The target was ferredoxin from a Candidatus Woesearchaeota archaeon.

Target sequence: MGKKYKIIYDKKGCIGGTICADVAPDFWKMEGDIATLTKPSAQKNEEYEELIIDEKDLQINIEAAEGCPVYVIKIIDLETGEQIVPKPR

Starting nanobody, numbered sequentially along the chain: QVQLVETGGGLVQPGGSLKLSCAASGSSSPFDYMGWYRQAPGKQRELVATMLGDRPTISEDSVKGRFTISRDNAKNTVYLQMNSLKPEDTAVYYCNALSFDSDRTLYWGQGTQVTVSS

Here is the predicted structure of the unmutated complex.
Amino acid sequence: MGKKYKIIYDKKGCIGGTICADVAPDFWKMEGDIATLTKPSAQKNEEYEELIIDEKDLQINIEAAEGCPVYVIKIIDLETGEQIVPKPR
Amino acid sequence: QVQLVETGGGLVQPGGSLKLSCAASGSSSPFDYMGWYRQAPGKQRELVATMLGDRPTISEDSVKGRFTISRDNAKNTVYLQMNSLKPEDTAVYYCNALSFDSDRTLYWGQGTQVTVSS
Repeated sequence: MGKKYKIIYDKKGCIGGTICADVAPDFWKMEGDIATLTKPSAQKNEEYEELIIDEKDLQINIEAAEGCPVYVIKIIDLETGEQIVPKPR
Repeated sequence: QVQLVETGGGLVQPGGSLKLSCAASGSSSPFDYMGWYRQAPGKQRELVATMLGDRPTISEDSVKGRFTISRDNAKNTVYLQMNSLKPEDTAVYYCNALSFDSDRTLYWGQGTQVTVSS
């Protein structure tokens, strides 16, 4: 069983940047001024979006999340429960 | 300073039920994301359930239909209702939580022991 990670995304903190969609267009697109996850398996509501990804997709989404200085995108290692992005202080 | 405290563990017979609580102190607002993990002796920690906002997810096939995650925002508390308990559910159960606001920290509780034995 491959390692799994969860992207969690706080839509109300989004400041309208396009970096995640530019870096990882397979996972992120812009709907108006707000980024949104593209995959059909993503779970979404008015406040949050979440998506489970495999290890092969981890690095590109780390890059997308790190492109946003307010850290509205976080990535959690589902096996350990640890926060990958942002790194803990 | 934020602390998470798990309660509700104990010794229960197979087929029994327990409700775990994870209460937060030192935070003025509800957490955005909470999770329950468990670790049996000699095994790696494993995810049981998460909650993002009010959206629950049960991750283990062996607990689907038996465990339910819920929350009470007024008490800043997350729960794990465990029904039809089996000896395989014996473990230390941990909660974790985070907020998107200004917090870069993922908080962990110290755990509560659940033992299912006749």

Every structure described here, and every gain, loss or lack of change, was computed rather than measured.

## Round 1: S99G

S99G, in CDR3, was far inferior by the score to the starting design, which remained the reference. The serine had only grazed target K74, yet the mutant could not be placed reliably on the target. So faint a contact did not explain the result, although glycine may have made the loop too flexible.

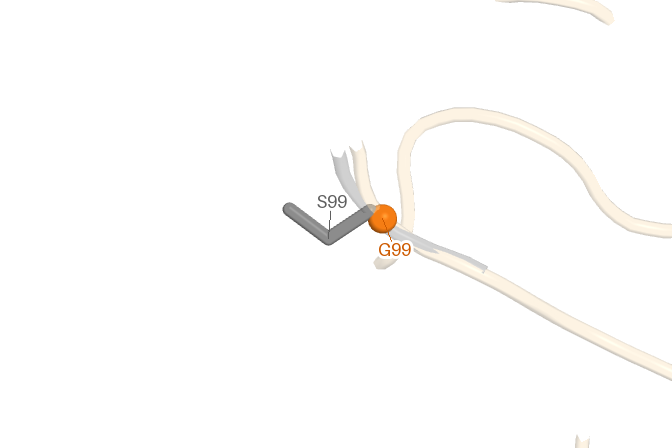
S99G is shown with the old side chain in gray and the new residue in orange, with no target residue (blue in other close-ups) near enough to draw. These views use one predicted model apiece and draw its polar contacts as dashes; the description keeps to bonds found in a majority of the models.

## Round 2: L52M

The CDR2 mutation L52M was predicted to be severely damaging and was dropped. Leucine had rested against target I8, Y48 and E50, whereas methionine gave no dependable model of the complex. Both are hydrophobic, so leucine's compact, branched shape probably mattered.

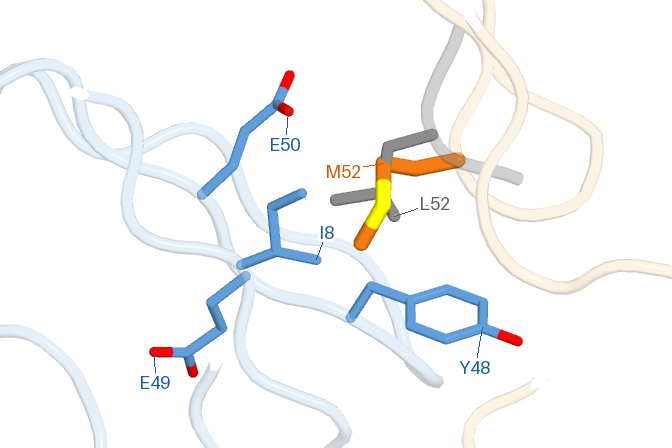
L52M is shown with target I8, Y48, E49 and E50.

## Round 3: T50S

T50S, also in CDR2, was expected to reduce affinity, so the reference stood. Threonine had hydrogen-bonded to target K6, and the mutant's binding mode was uncertain. Serine retains the hydroxyl, suggesting that threonine's methyl group helped orient it or supported the local fold.

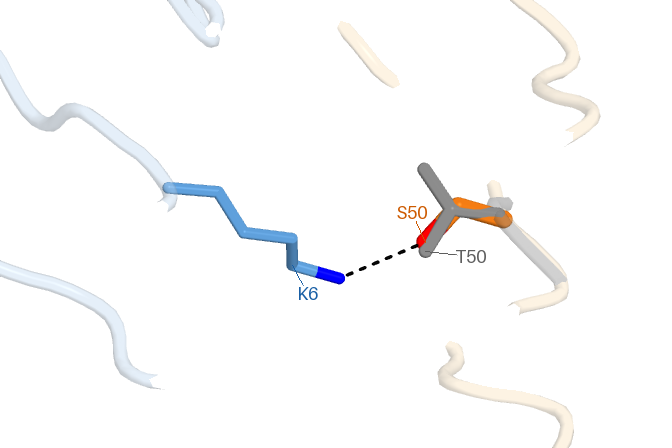
T50S appears beside target K6.

## Round 4: F100N

With F100N in CDR3, predicted affinity fell sharply, and the mutation was discarded. The ring had lain against target I8, Y9, D10, Y48, V72 and K74, while asparagine yielded no convincing complex. A small polar amide was probably a poor cover for this partly hydrophobic surface.

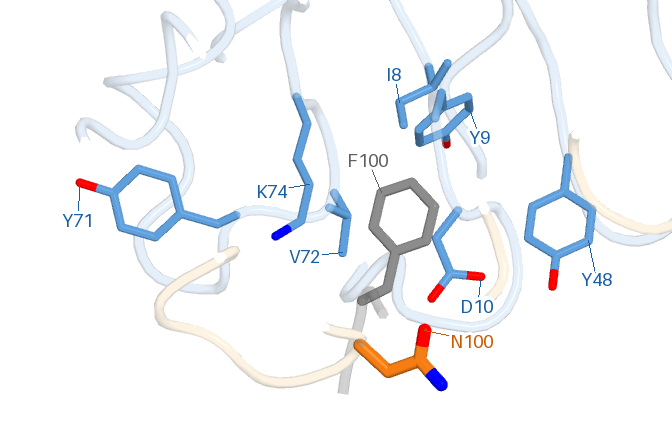
F100N, laid onto the earlier design's pose, is shown with target I8, Y9, D10, Y48, Y71, V72 and K74.

## Round 5: T105N

T105N, in CDR3, was superior by the score and became the new reference. Threonine had made no lasting contact with the target, and asparagine merely brushed target Q83. Elsewhere, binder Y37 gained packing against target T80. These small changes did not clearly account for the improvement.

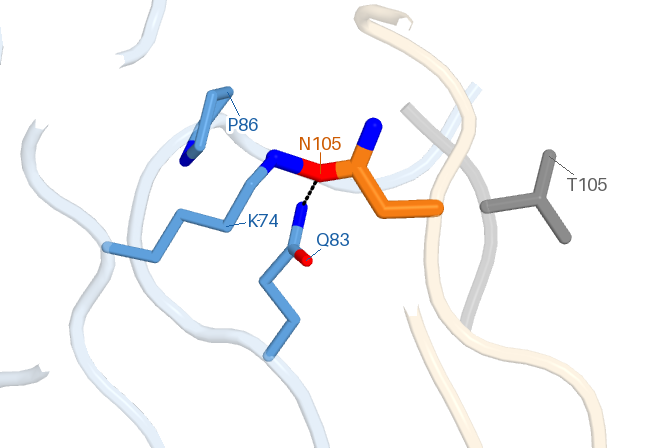
T105N is shown with target K74, Q83 and P86.

## Round 6: D32L

The CDR1 mutation D32L was expected to reduce affinity greatly and was not kept. Aspartate had both hydrogen-bonded to and packed against target Y48. With leucine, the binder had no well-defined placement, plausibly because a hydrocarbon side chain cannot supply that bond.

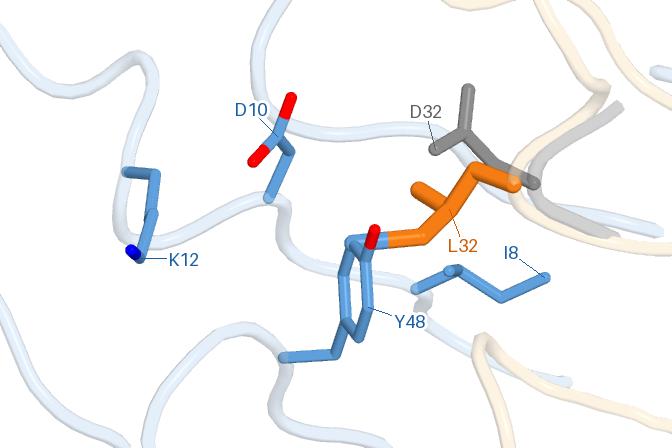
D32L appears with target I8, D10, K12 and Y48.

## Round 7: G53Y

G53Y, in CDR2, was predicted to be highly damaging, leaving the reference unchanged. Glycine had just skimmed target Y48, and no trustworthy complex emerged with tyrosine. The ring may have lacked room, or the loop may have needed backbone angles that favor glycine.

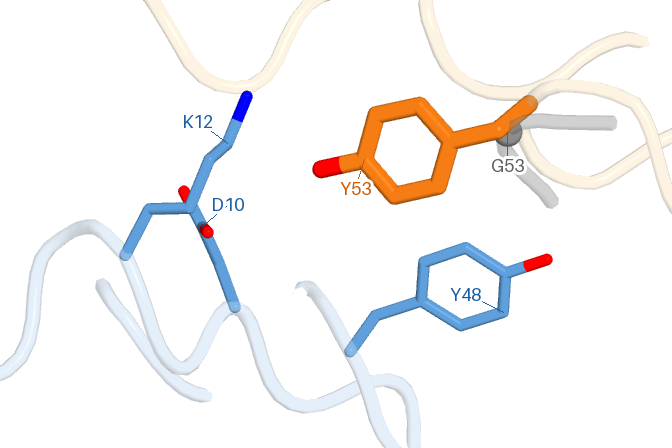
G53Y is shown with target D10, K12 and Y48.

## Round 8: R55Y

By the score, R55Y in CDR2 was inferior, and it was set aside. Arginine had packed against target Q43 and E50, with a hydrogen bond to the former and a salt bridge to the latter. Tyrosine made only glancing contact with target N45 and E50. Although binder R104 gained packing on target Y71, the ring apparently offered too little in exchange for arginine's interactions.

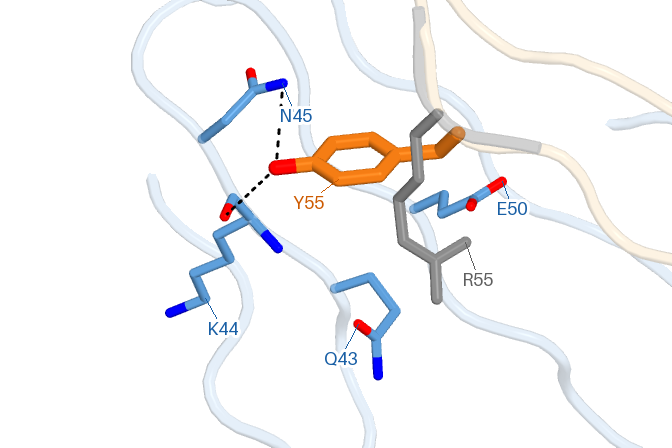
R55Y appears with target Q43, K44, N45 and E50.

## Round 9: D32E

D32E, in CDR1, was far inferior by the score and was rejected. Glutamate still packed against target Y48 but lost the hydrogen bond. Since the charge was preserved, this result and D32L suggested that the site needed a carboxylate at aspartate's shorter reach.

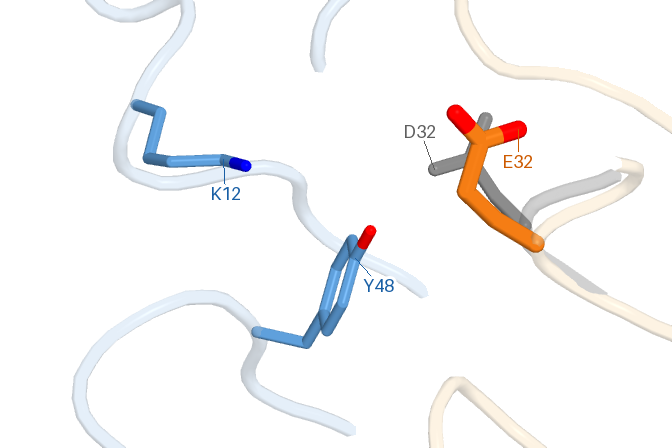
D32E is shown with target K12 and Y48.

## Round 10: D103W

The CDR3 mutation D103W was predicted to be damaging, so aspartate stayed. A salt bridge to target R89 gave way to packing against target Y71 and R89. Binder R104 also lost its contact with R89, along with the close approach of their like charges. The new packing seemingly did not repay the lost ion pair.

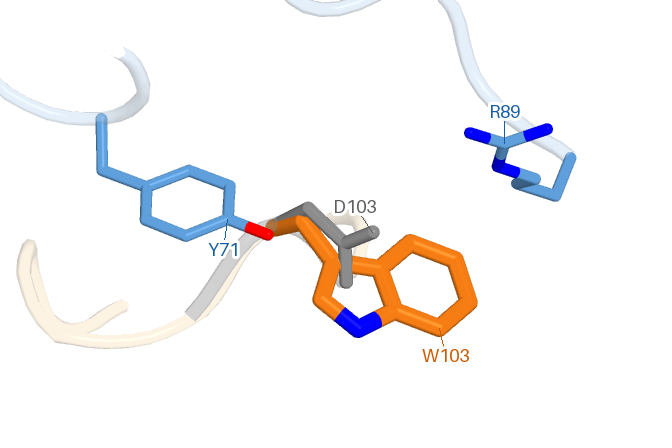
D103W appears beside target Y71 and R89.

## Round 11: D103T

D103T was expected to reduce affinity and was not carried forward. Threonine leaned on target Y71 instead of pairing with R89, and binder Y37 lost its contact with target T80. A small, neutral polar group appeared unable to replace the negative charge.

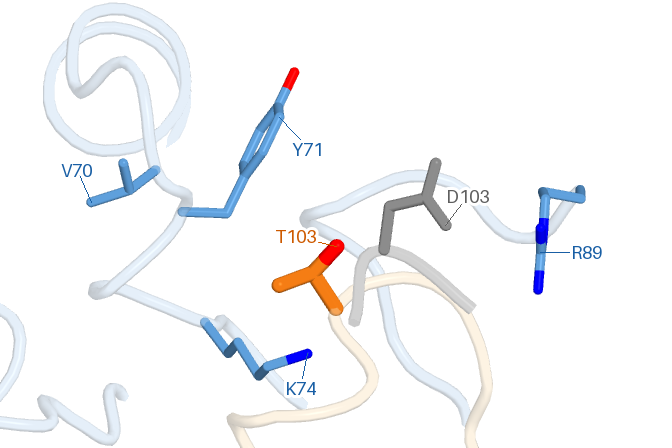
D103T is shown with target V70, Y71, K74 and R89.

## Round 12: T57S

T57S, in CDR2, was predicted to be tolerated, with essentially no change, and the reference was retained. Threonine had lightly touched target K6 and E50, and serine kept only the faint K6 contact. The methyl group probably contributed little at this peripheral position.

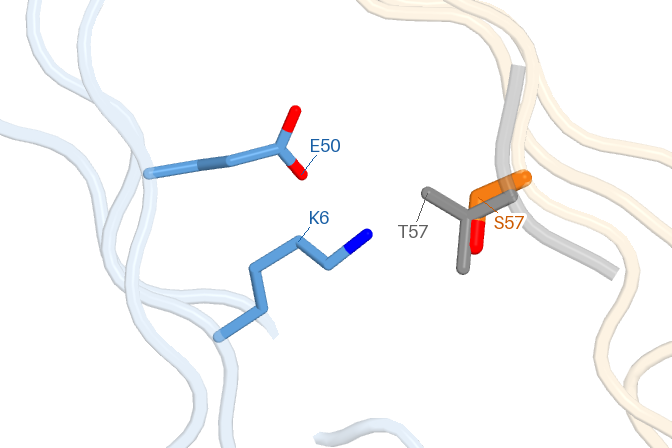
T57S appears with target K6 and E50.

## Round 13: D103I

D103I, in CDR3, was inferior by the score and was dropped. Isoleucine packed against target Y71 and P86 but could form no salt bridge to R89. Tryptophan, threonine and isoleucine differ widely in shape, making the missing charge their likeliest shared weakness.

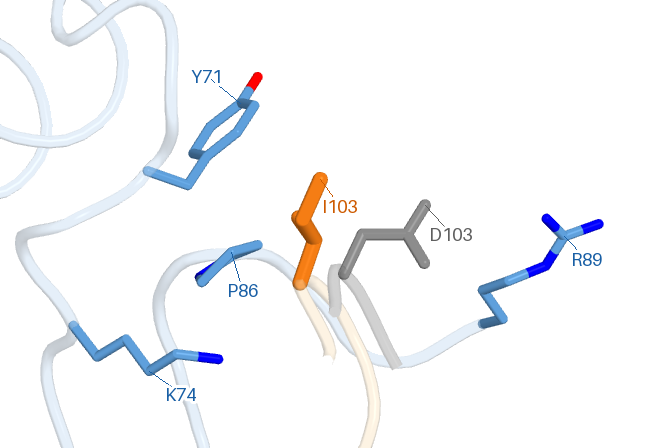
D103I is shown with target Y71, K74, P86 and R89.

## Round 14: R55L

R55L, in CDR2, was expected to enhance affinity and joined T105N in the reference. Leucine gave up the hydrogen bond to target Q43 and the salt bridge to E50, but nestled against target Q43, K44, N45, Y48 and E49. Binder Y33 gained a hydrogen bond and packing with target K6, and binder L47 formed a backbone-to-backbone hydrogen bond with target E79.

Polar residues also have carbon atoms that can support nonpolar packing. The contrast with R55Y suggested that arginine's polar bonds were dispensable if the replacement fitted closely.

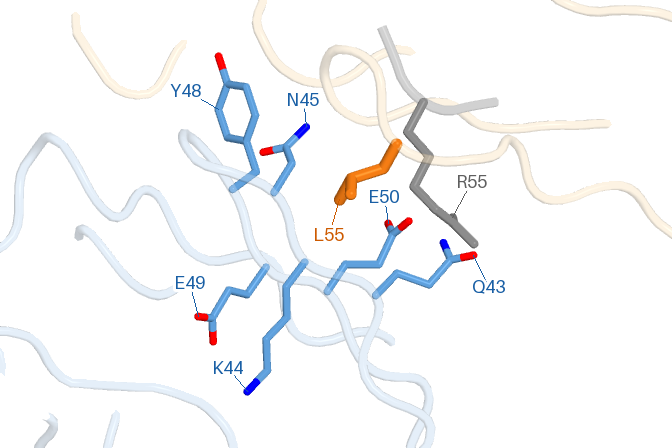
R55L appears with target Q43, K44, N45, Y48, E49 and E50.

## Round 15: F100L

The CDR3 mutation F100L was predicted to be advantageous and entered the reference. Leucine kept the contacts with target I8, D10, Y48 and K74, lost those with Y9 and V72, and hydrogen-bonded to K74 through its backbone. In the framework, binder Q44 and L47 gained packing on target T80 and E79, respectively.

In return, binder N96 lost its hydrogen bond to the backbone of target G81, and binder L98 and R104 lost packing on target I8 and Y71, respectively. Binder D32 also came near the like-charged target D10. Taken with F100N, the result implied that this position needed hydrophobicity more than a ring.

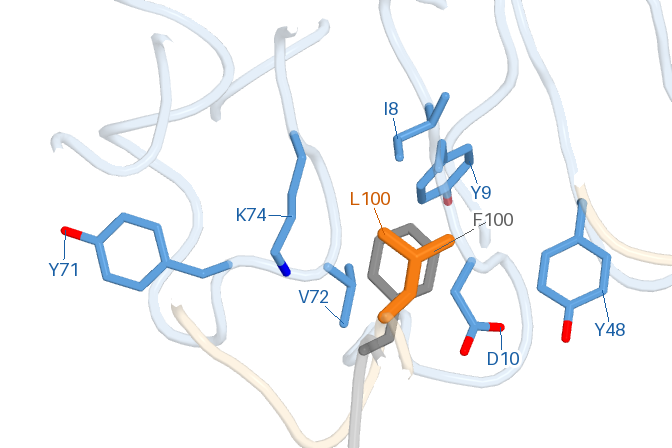
F100L is shown with target I8, Y9, D10, Y48, Y71, V72 and K74.

## Round 16: L106S

A large reduction in affinity was expected from L106S in CDR3, and the reference stood. Leucine had packed against target I76 while its backbone hydrogen-bonded to target Q83, but serine held no persistent contact. Binder Q44 lost its packing on target T80, and binder L47 its backbone bond to target E79, although binder D32 no longer lay close to target D10. Leucine probably served as a hydrophobic anchor for the wider interface.

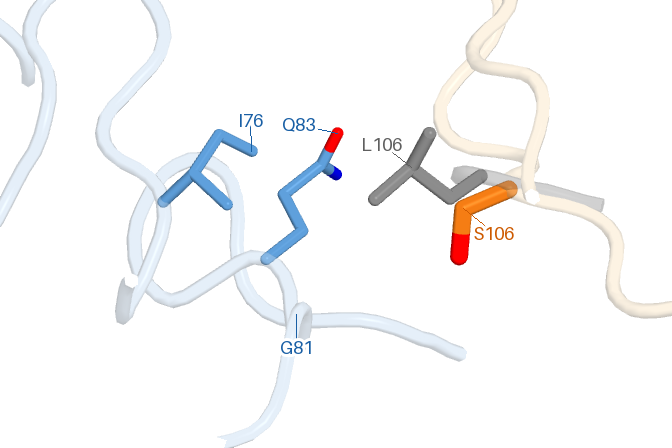
L106S appears with target I76, G81 and Q83.

## The final design and the target's preferences

The best design carried R55L/F100L/T105N. It was far superior to the start by the score, and its interface was modelled with confidence.

Final sequence: QVQLVETGGGLVQPGGSLKLSCAASGSSSPFDYMGWYRQAPGKQRELVATMLGDLPTISEDSVKGRFTISRDNAKNTVYLQMNSLKPEDTAVYYCNALSLDSDRNLYWGQGTQVTVSS

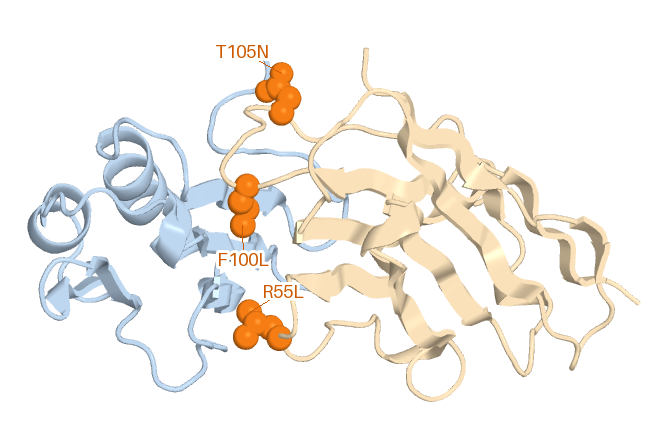
The whole final complex is shown with the target in pale blue, the binder in pale orange and the side chains of R55L/F100L/T105N as orange spheres.

The predictions favored leucine at binder positions 52, 55, 100 and 106, covering the target's strands around I8, Y48, K74 and I76 and its Q43–N45 loop. Among polar residues, they favored binder D32 for bonding to target Y48, T50 for bonding to target K6, and N105, which ultimately bonded to the backbone of target R89. Binder D103 was also preferred, although the final model showed a backbone bond to target K74 and no longer the salt bridge. Framework residues Y37, Q44, R45, L47 and W108 lined the target's L78–E82 loop but were never varied.

The predictions argued against small polar residues at binder positions 100 and 106, glycine at 99, tyrosine at 53 or 55, and loss of the charge at 103. Even the conservative D32E, T50S and L52M were disfavored, suggesting that this target required the length and branching of a side chain to fit as well as its chemistry.